# Nanobody designs against Pcc1

The target is transcription factor Pcc1 from Candidatus Woesearchaeota.

Target sequence: MAENSGYGITLRLQLDSKSSKDFLSSIKPELSNEYRISAKGNAVEIRFSAREACDFEAKCASLSKYIKLFEKSARLAKE

Starting nanobody, numbered sequentially rather than by an antibody scheme: QVQLQESGGGLVQAGGSLRLSCAASGSSSSNFWYGWYRQAPGKQRELVAHSFGEFSTFYADSVKGRFTISRDNAKNTVYLQMNSLKPEDTAVYYCNALRLGGGGSVKSYWGQGTQVTVSS

A model of the two together, with the target as the first chain:
């Protein structure tokens, strides 16, 4: 089937080099089956697709959950 | 209402081991993401170890290879196994639990802390 019959997204998270490394190591095992994720300098890039809108929504929600929890865990260390 | 209680802290000689426990009460849900934080006098609190989801763990560089986070969902308990302890590990250790609340906000719950003192 053609790639144009589904949903795709590329996210770029602008972080410093250490935060990018920490984020990648923390989230990659949870996302490796369905996501392409890489870090380059001060950015983490996350790419995924889905053929169905419900699957796309589920992947977005899962990614959003991990981002929020990572951010909170890091901020708790500075409080 | 969720309550966290740490235990297993104490005084130990350098090179020794301790196992911290954090028991959660008020909910039997496995939807919490657990972490261990520590704070030494006069220092900023730091993240020591975190369990993200089912498989992912994070460790501060200063404890990698020495500390292991694990959990027992049947007991609603998270553990921190601390090996090869150093005086620099002396701190109050706090258990934290995170979950998503209504409206997508992150809810955070803290234990009271347990003192770990590593003598040289």
């Amino acid at each position: 089937m053609a790639e144009n019959s589904g949903y795709g997204i590329t996210l770029r998270l602008q972080l410093d080099s250490k935060s990018s490394k920490d984020f990648l190591s923390s989230i990659k095992p949870e996302l490796s089956n369905e996501y392409r994720i890489s870090a380059k300098g001060n950015a983490v890039e996350i790419r995924f697709s889905a053929r169905e809108a419900c699957d796309f929504e589920a992947k977005c929600a899962s990614l959003s959950k991990y981002i929020k929890l990572f951010e909170k865990s890091a901020r708790l260390a500075k409080e | 209402q969720v309550q966290l209680q740490e235990s297993g802290g104490g005084l130990v000689q350098a090179g020794g081991s301790l196992r911290l426990s954090c028991a959660a009460s008020g909910s039997s849900s496995s939807n919490f993401w657990y972490g261990w934080y520590r704070q030494a006098p006069g220092k900023q609190r730091e993240l020591v170890a975190h369990s993200f989801g089912e498989f992912s763990t994070f460790y501060a560089d200063s404890v990698k290879g020495r500390f292991t986070i694990s959990r027992d969902n049947a007991k609603n308990t998270v553990y921190l196994q601390m090996n090869s302890l150093k005086p620099e590990d002396t701190a109050v250790y706090y258990c934290n639990a995170l979950r998503l609340g209504g409206g997508g906000s992150v809810k955070s719950y803290w234990g009271q802390g347990t003192q770990v003192t590593v003598s040289s």

All structures and binding outcomes here are computer predictions, not measurements.

## CDR2 and CDR3 around target E30 and L69

We begin with S56N + L100A. The binder's S56, in CDR2, hydrogen-bonds with the target's S26 and E30, while L100 in CDR3 leans on target K65. The pair is predicted to be damaging. The model cannot place this variant reliably, so neither swap can be singled out.

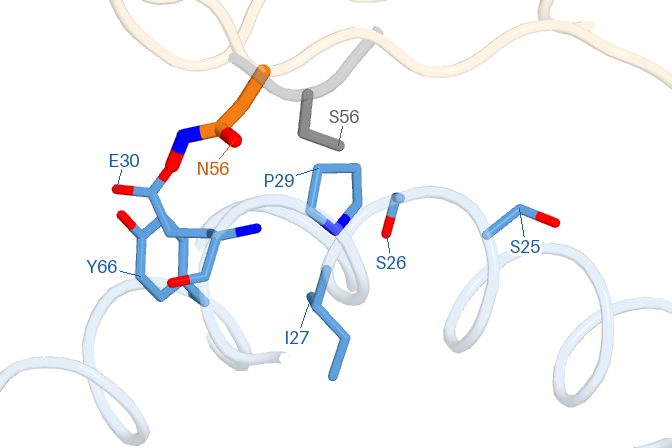
S56N near target S26 and E30, with the old side chain gray, the new one orange and target residues blue. Dashes in these pictures mark polar contacts in a single prediction; the discussion ignores those that don't recur across predictions.

H50S + L98W changes a CDR2 histidine resting on target S73 and a CDR3 leucine lying across target L69, K72 and S73. It ranks lower than the start, and its pose is uncertain. Serine may leave a gap, or tryptophan may crowd the helix.

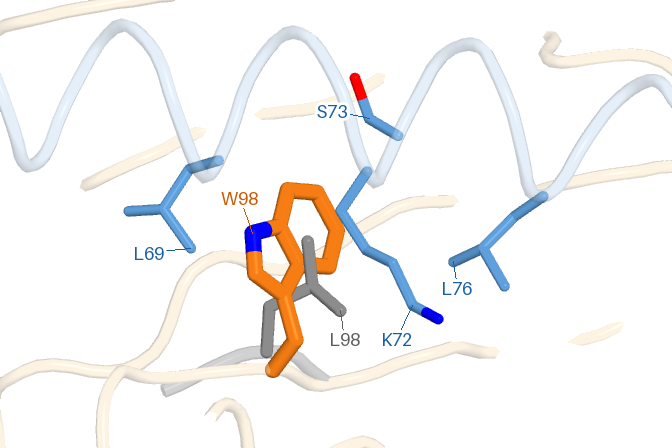
L98W overlaid on the earlier pose, beside target L69, K72, S73 and L76.

F55Y + F58Y adds a hydroxyl to each of two CDR2 rings, which touch target E30 and D22 respectively. The change is predicted to be deleterious, with no dependable structure to explain why.

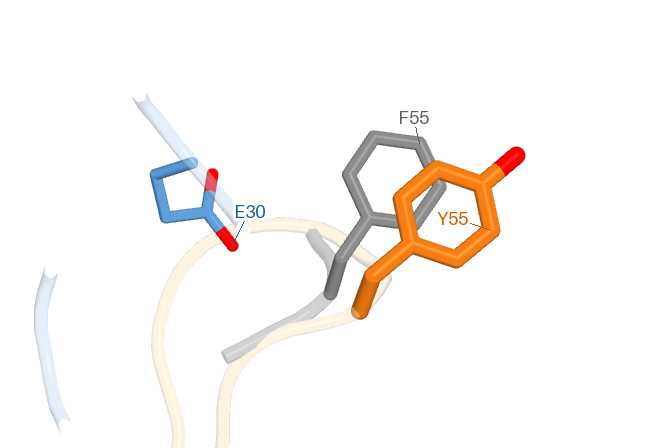
F55Y overlaid on the earlier pose, next to target E30.

In F55Y + L100V, the same swap beside target E30 accompanies a shortening of the leucine on target K65. This ranks below the start, again without a settled pose. Valine's shorter reach could contribute.

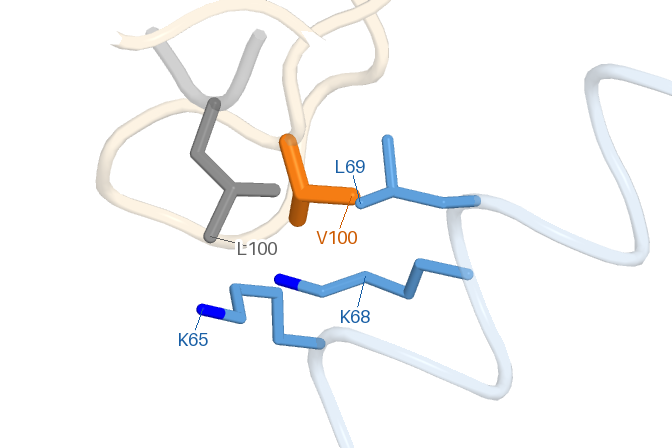
L100V overlaid on the earlier pose, near target K65, K68 and L69.

L98Q + S108T alters the leucine over target L69, K72 and S73, and a CDR3 serine that grazes target K72 and L76. The design is predicted to be damaging, and its placement is unclear. A polar amide is plausibly a poor partner for L69.

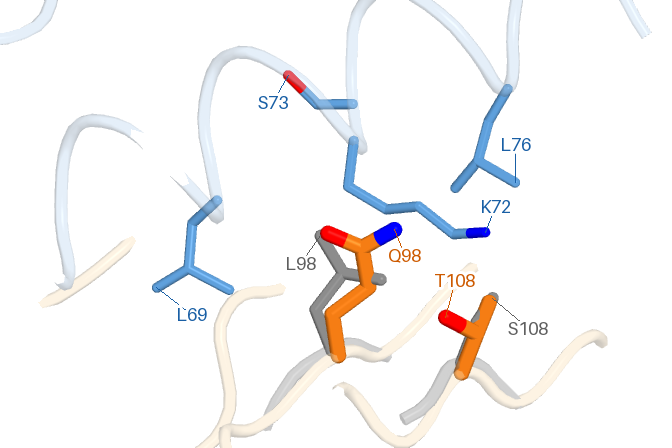
L98Q + S108T overlaid on the earlier pose, facing target L69, K72, S73 and L76.

S56G + G104D removes the serine bonded to target S26 and E30, and puts an acid on a CDR3 glycine whose backbone bonds to target K68. The result is predicted to be strongly advantageous and becomes the working design. G56 only brushes the target, and D104 has no lasting contact, but their surroundings rearrange. Binder F55 leaves E30 for target L31, Y35, S62, L63 and Y66, and bonds backbone to backbone with K28. Binder F52 gains target Y66 and L69, and framework L47 reaches S73. Glycine's flexibility may let CDR2 settle this way, although the acid could also help near a lysine-rich helix.

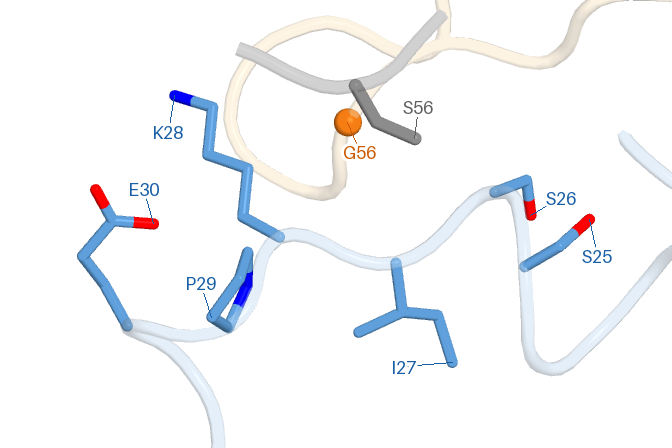
S56G beside the target stretch from S25 to E30.

## The loops along the target's S62–A77 helix

W33Y + T57N replaces the CDR1 tryptophan on target K65 and L69, and a CDR2 threonine whose backbone pairs with target S26. It is predicted to be neutral, so the working design stays. Y33 keeps L69 and hydrogen-bonds to K65, while N57 preserves the backbone bond, which needs no particular side chain.

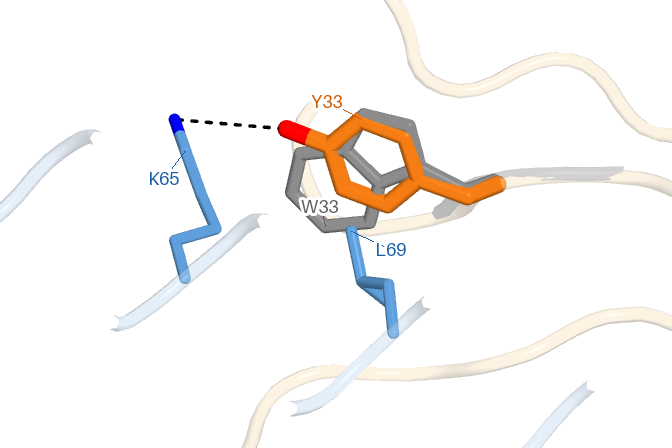
W33Y against target K65 and L69.

G53R + L98R puts arginines at a CDR2 glycine skimming target K28 and at the leucine on target L69, K72 and S73. This ranks far lower. R53 lands near the like charge of target K65, and R98 touches L69 and L76 but loses K72 and S73. Despite new hydrogen bonds elsewhere, added positive charge probably suits this basic helix poorly.

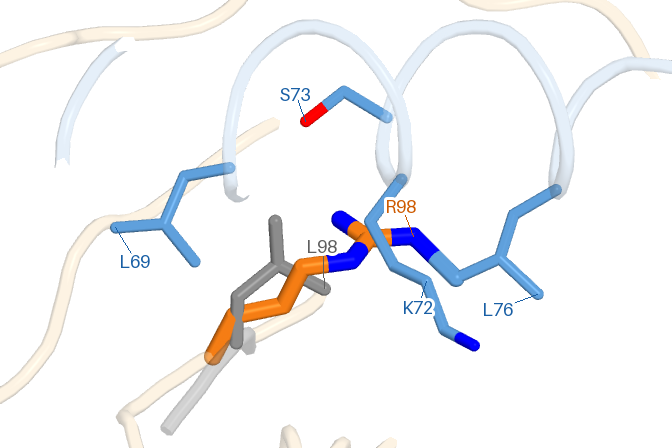
L98R among target L69, K72, S73 and L76.

Next comes H50Q + F55Y, with H50 on target S73 and F55 now nestled among target L31, Y35, S62, L63 and Y66. The prediction is that the pair is highly deleterious. Q50 still touches S73, but binder L47 and F52 both lose it, and of those ring contacts Y55 retains only Y35 and Y66. Looser packing at either site could be responsible.

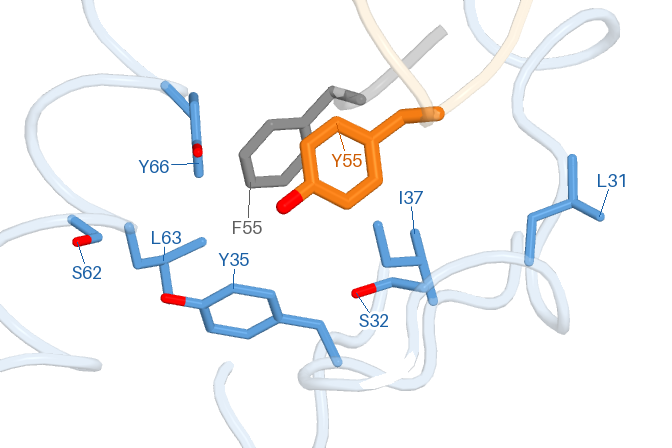
F55Y with target L31, Y35, S62, L63 and Y66.

G56K + L98V gives a long side chain to the glycine beside target S26 and K28, and shortens the leucine on target L69, K72 and S73. It ranks much lower, with no trustworthy pose. Lysine may disturb the CDR2 turn, and valine may fall short of the helix.

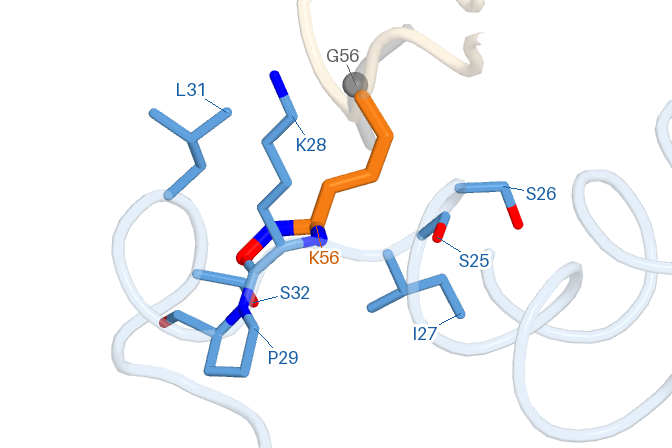
G56K near target S26, I27 and K28.

V106S + S108A changes two CDR3 residues, the valine touching target K68 and K72 and the serine touching L76. Both together are predicted to be tolerated, without gain, and are not kept. S106 makes a backbone hydrogen bond to K72, neighbouring S105 bonds to target K68, and A108 still meets L76. New polar contacts seem to offset some lost packing.

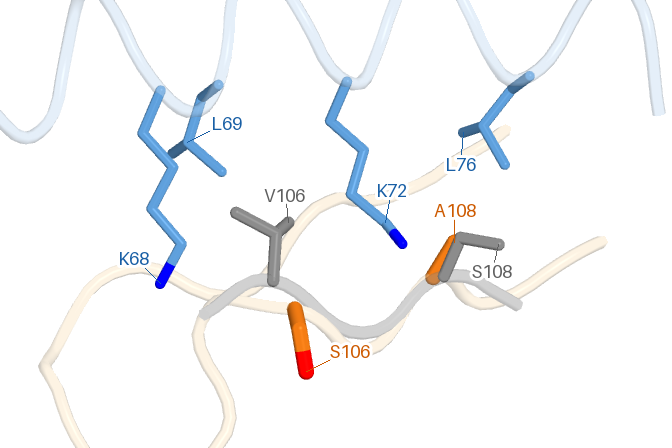
V106S + S108A along target K68, L69, K72 and L76.

F55Y + L98F acts on the ring between target L31 and Y66 and the leucine across target L69, K72 and S73. This design is predicted to be beneficial and takes over as the working design. F98 keeps the leucine's partners and extends to L76. Y55 trades Y35 and L63 for K65 and L69, and binder L100 gains target K68. Since F55Y appeared earlier only in lower-ranking designs, the broader coverage by F98 is the more tempting explanation, but it was not tested alone.

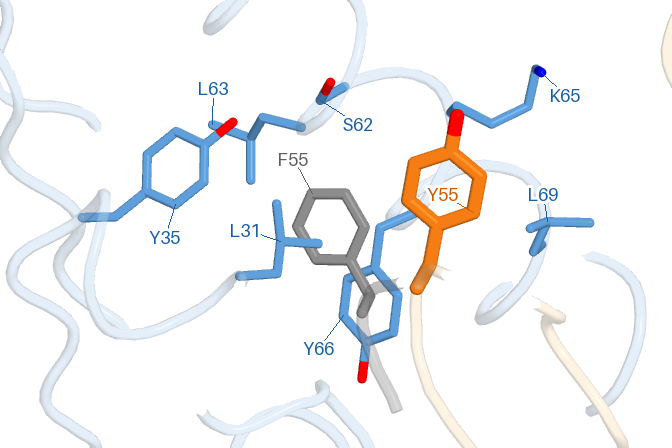
F55Y amid target L31, S62, K65, Y66 and L69.

## The aromatic residues and their flanks

F52V + F58Y changes the CDR2 ring covering target Y66, L69, F70 and S73, along with the ring beside target D22. It is predicted to be severely damaging, and no clear binding mode emerges. Valine probably cannot cover such a broad hydrophobic patch, though F58Y has also featured in an earlier decline.

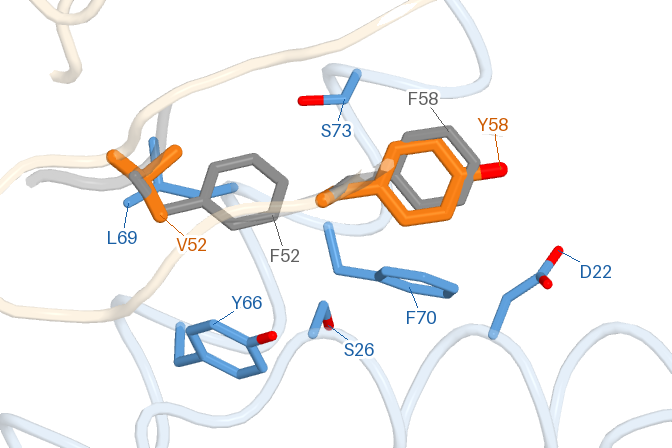
F52V + F58Y with target D22, Y66, L69, F70 and S73.

With Y55W + F58K, the tyrosine on target L31, S62, K65, Y66 and L69 grows, and the ring at target D22 becomes a base. The variant ranks far below the working design. Yet K58 forms a salt bridge with D22, and W55 hydrogen-bonds to S62 while reaching Y35 and L63. W55 does give up K65 and L69, and binder L47 and L100 lose contacts, but this hardly explains so large a drop.

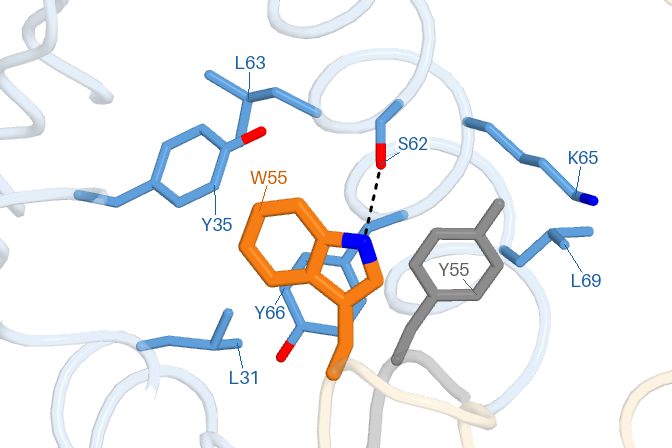
Y55W with target L31, Y35, S62, L63 and Y66.

G56F + S108Y places rings at the glycine skirting target S26, I27 and K28 and at the serine on target L76. The pair is predicted to be strongly deleterious, and the pose is unresolved. Either site may lack room for a ring.

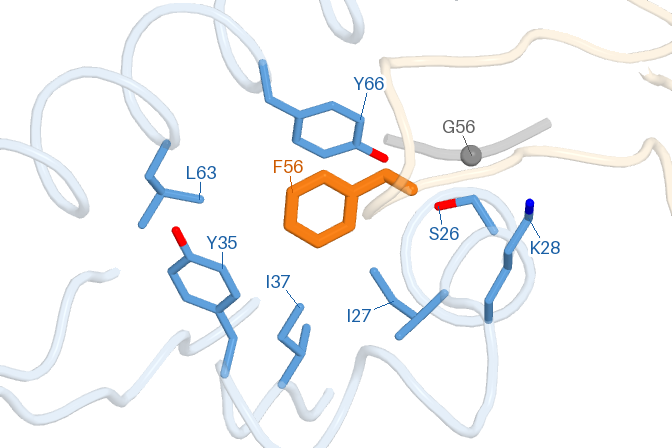
G56F near target S26, I27, K28 and Y66.

F52A + Y55L removes both CDR2 rings that share target Y66 and L69. It ranks far lower, and the model finds no convincing arrangement. Smaller aliphatic side chains likely leave too much of that surface uncovered.

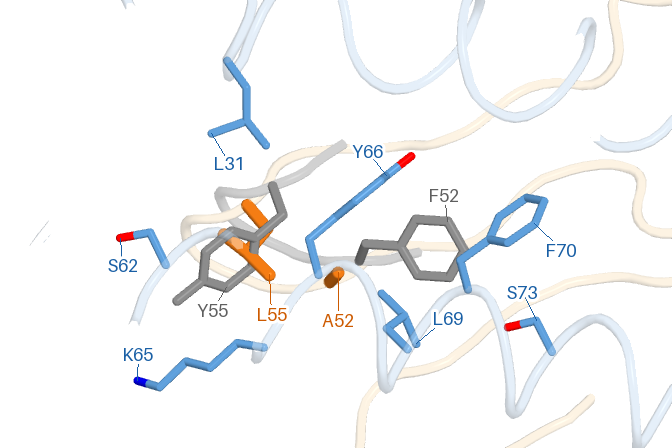
F52A + Y55L facing target L31, Y66, L69 and F70.

W33L + L100E swaps the tryptophan on target L69 and the leucine spanning target K65, K68 and L69. The outcome is predicted to be very damaging. L33 still touches L69, but E100 holds no stable contact despite the nearby lysines, and binder Y55 and F98 lose target L31 and S73 respectively. Position 100 may be useful for hydrophobic contact with the lysine stems, which an acid would supply poorly.

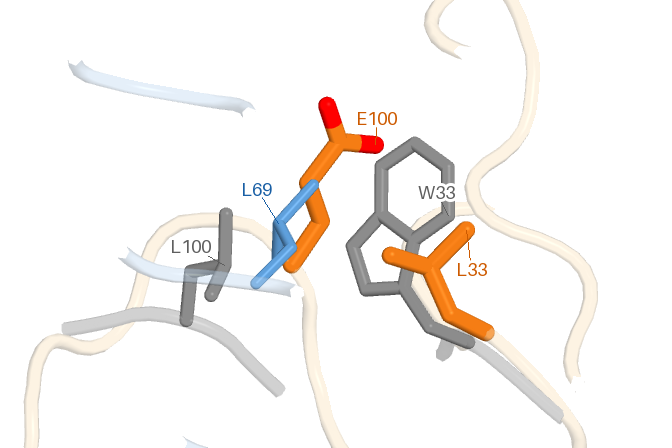
W33L + L100E at target L69, with the old binder laid onto the new pose.

Y55E + S108R introduces charges at the tyrosine between target L31 and Y66 and the serine on target L76. This ranks much lower, and its pose is unreliable. Glutamate would be costly to bury in that largely hydrophobic site, and arginine could be repelled by target K72.

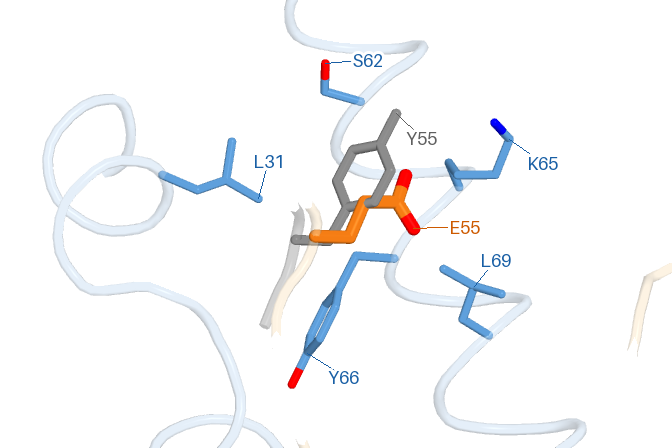
Y55E overlaid on the earlier pose, among target L31, S62, K65, Y66 and L69.

F52Y + E54P adds a hydroxyl to the ring on target Y66, L69, F70 and S73, and stiffens CDR2 at a glutamate grazing target K28. The design is predicted to be highly deleterious. Y52 keeps its partners and adds a hydrogen bond to S73, while P54 makes no persistent contact. Next door, binder Y55 loses L31, L69 and its backbone bond to K28, which suggests that proline distorts the turn, though the hydroxyl may share the blame.

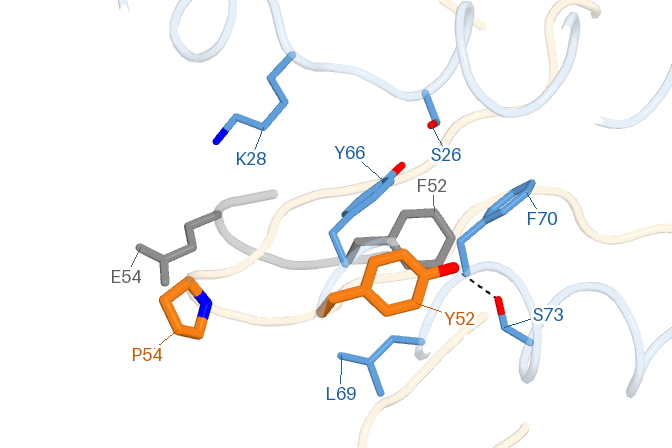
F52Y + E54P with target K28, Y66, L69, F70 and S73.

## The interface as a whole

The best design carries F55Y + S56G + L98F + G104D. It ranks far higher than the start, and its interface is modelled with confidence.

Final sequence: QVQLQESGGGLVQAGGSLRLSCAASGSSSSNFWYGWYRQAPGKQRELVAHSFGEYGTFYADSVKGRFTISRDNAKNTVYLQMNSLKPEDTAVYYCNAFRLGGGDSVKSYWGQGTQVTVSS

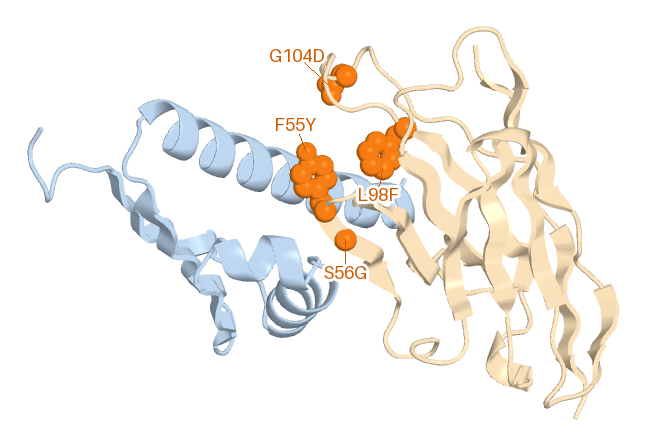
The final complex, with the target pale blue, the binder pale orange and the changed side chains as orange spheres.

The predictions favor a binder that covers the target's helix face from Y66 to L76 with hydrophobic side chains. Binder F52 lies over target Y66, L69 and F70, phenylalanine or tyrosine at 55 sits between L31 and Y66, and F98 spans L69 to L76. Leucine is favored at binder 100, histidine at 50, phenylalanine at 58, and tryptophan or tyrosine at 33. Framework Y37, R45, L47 and W110, never varied, hold the helix end from target S73 onward.

The favored CDR2 turn has glycine at 56 and backbone bonds from 55 and 57 to target K28 and S26. Binder positions 57 and 106 appear forgiving, and 108 accepts serine or alanine.

The predictions argue against shrinking the central rings, bulk at 56 or 108, proline at 54, charge at 55 or 100, and arginines facing the target's lysines. An added hydrogen bond or salt bridge does not by itself raise the ranking. Because every swap came with a partner, these preferences for single positions remain inferences.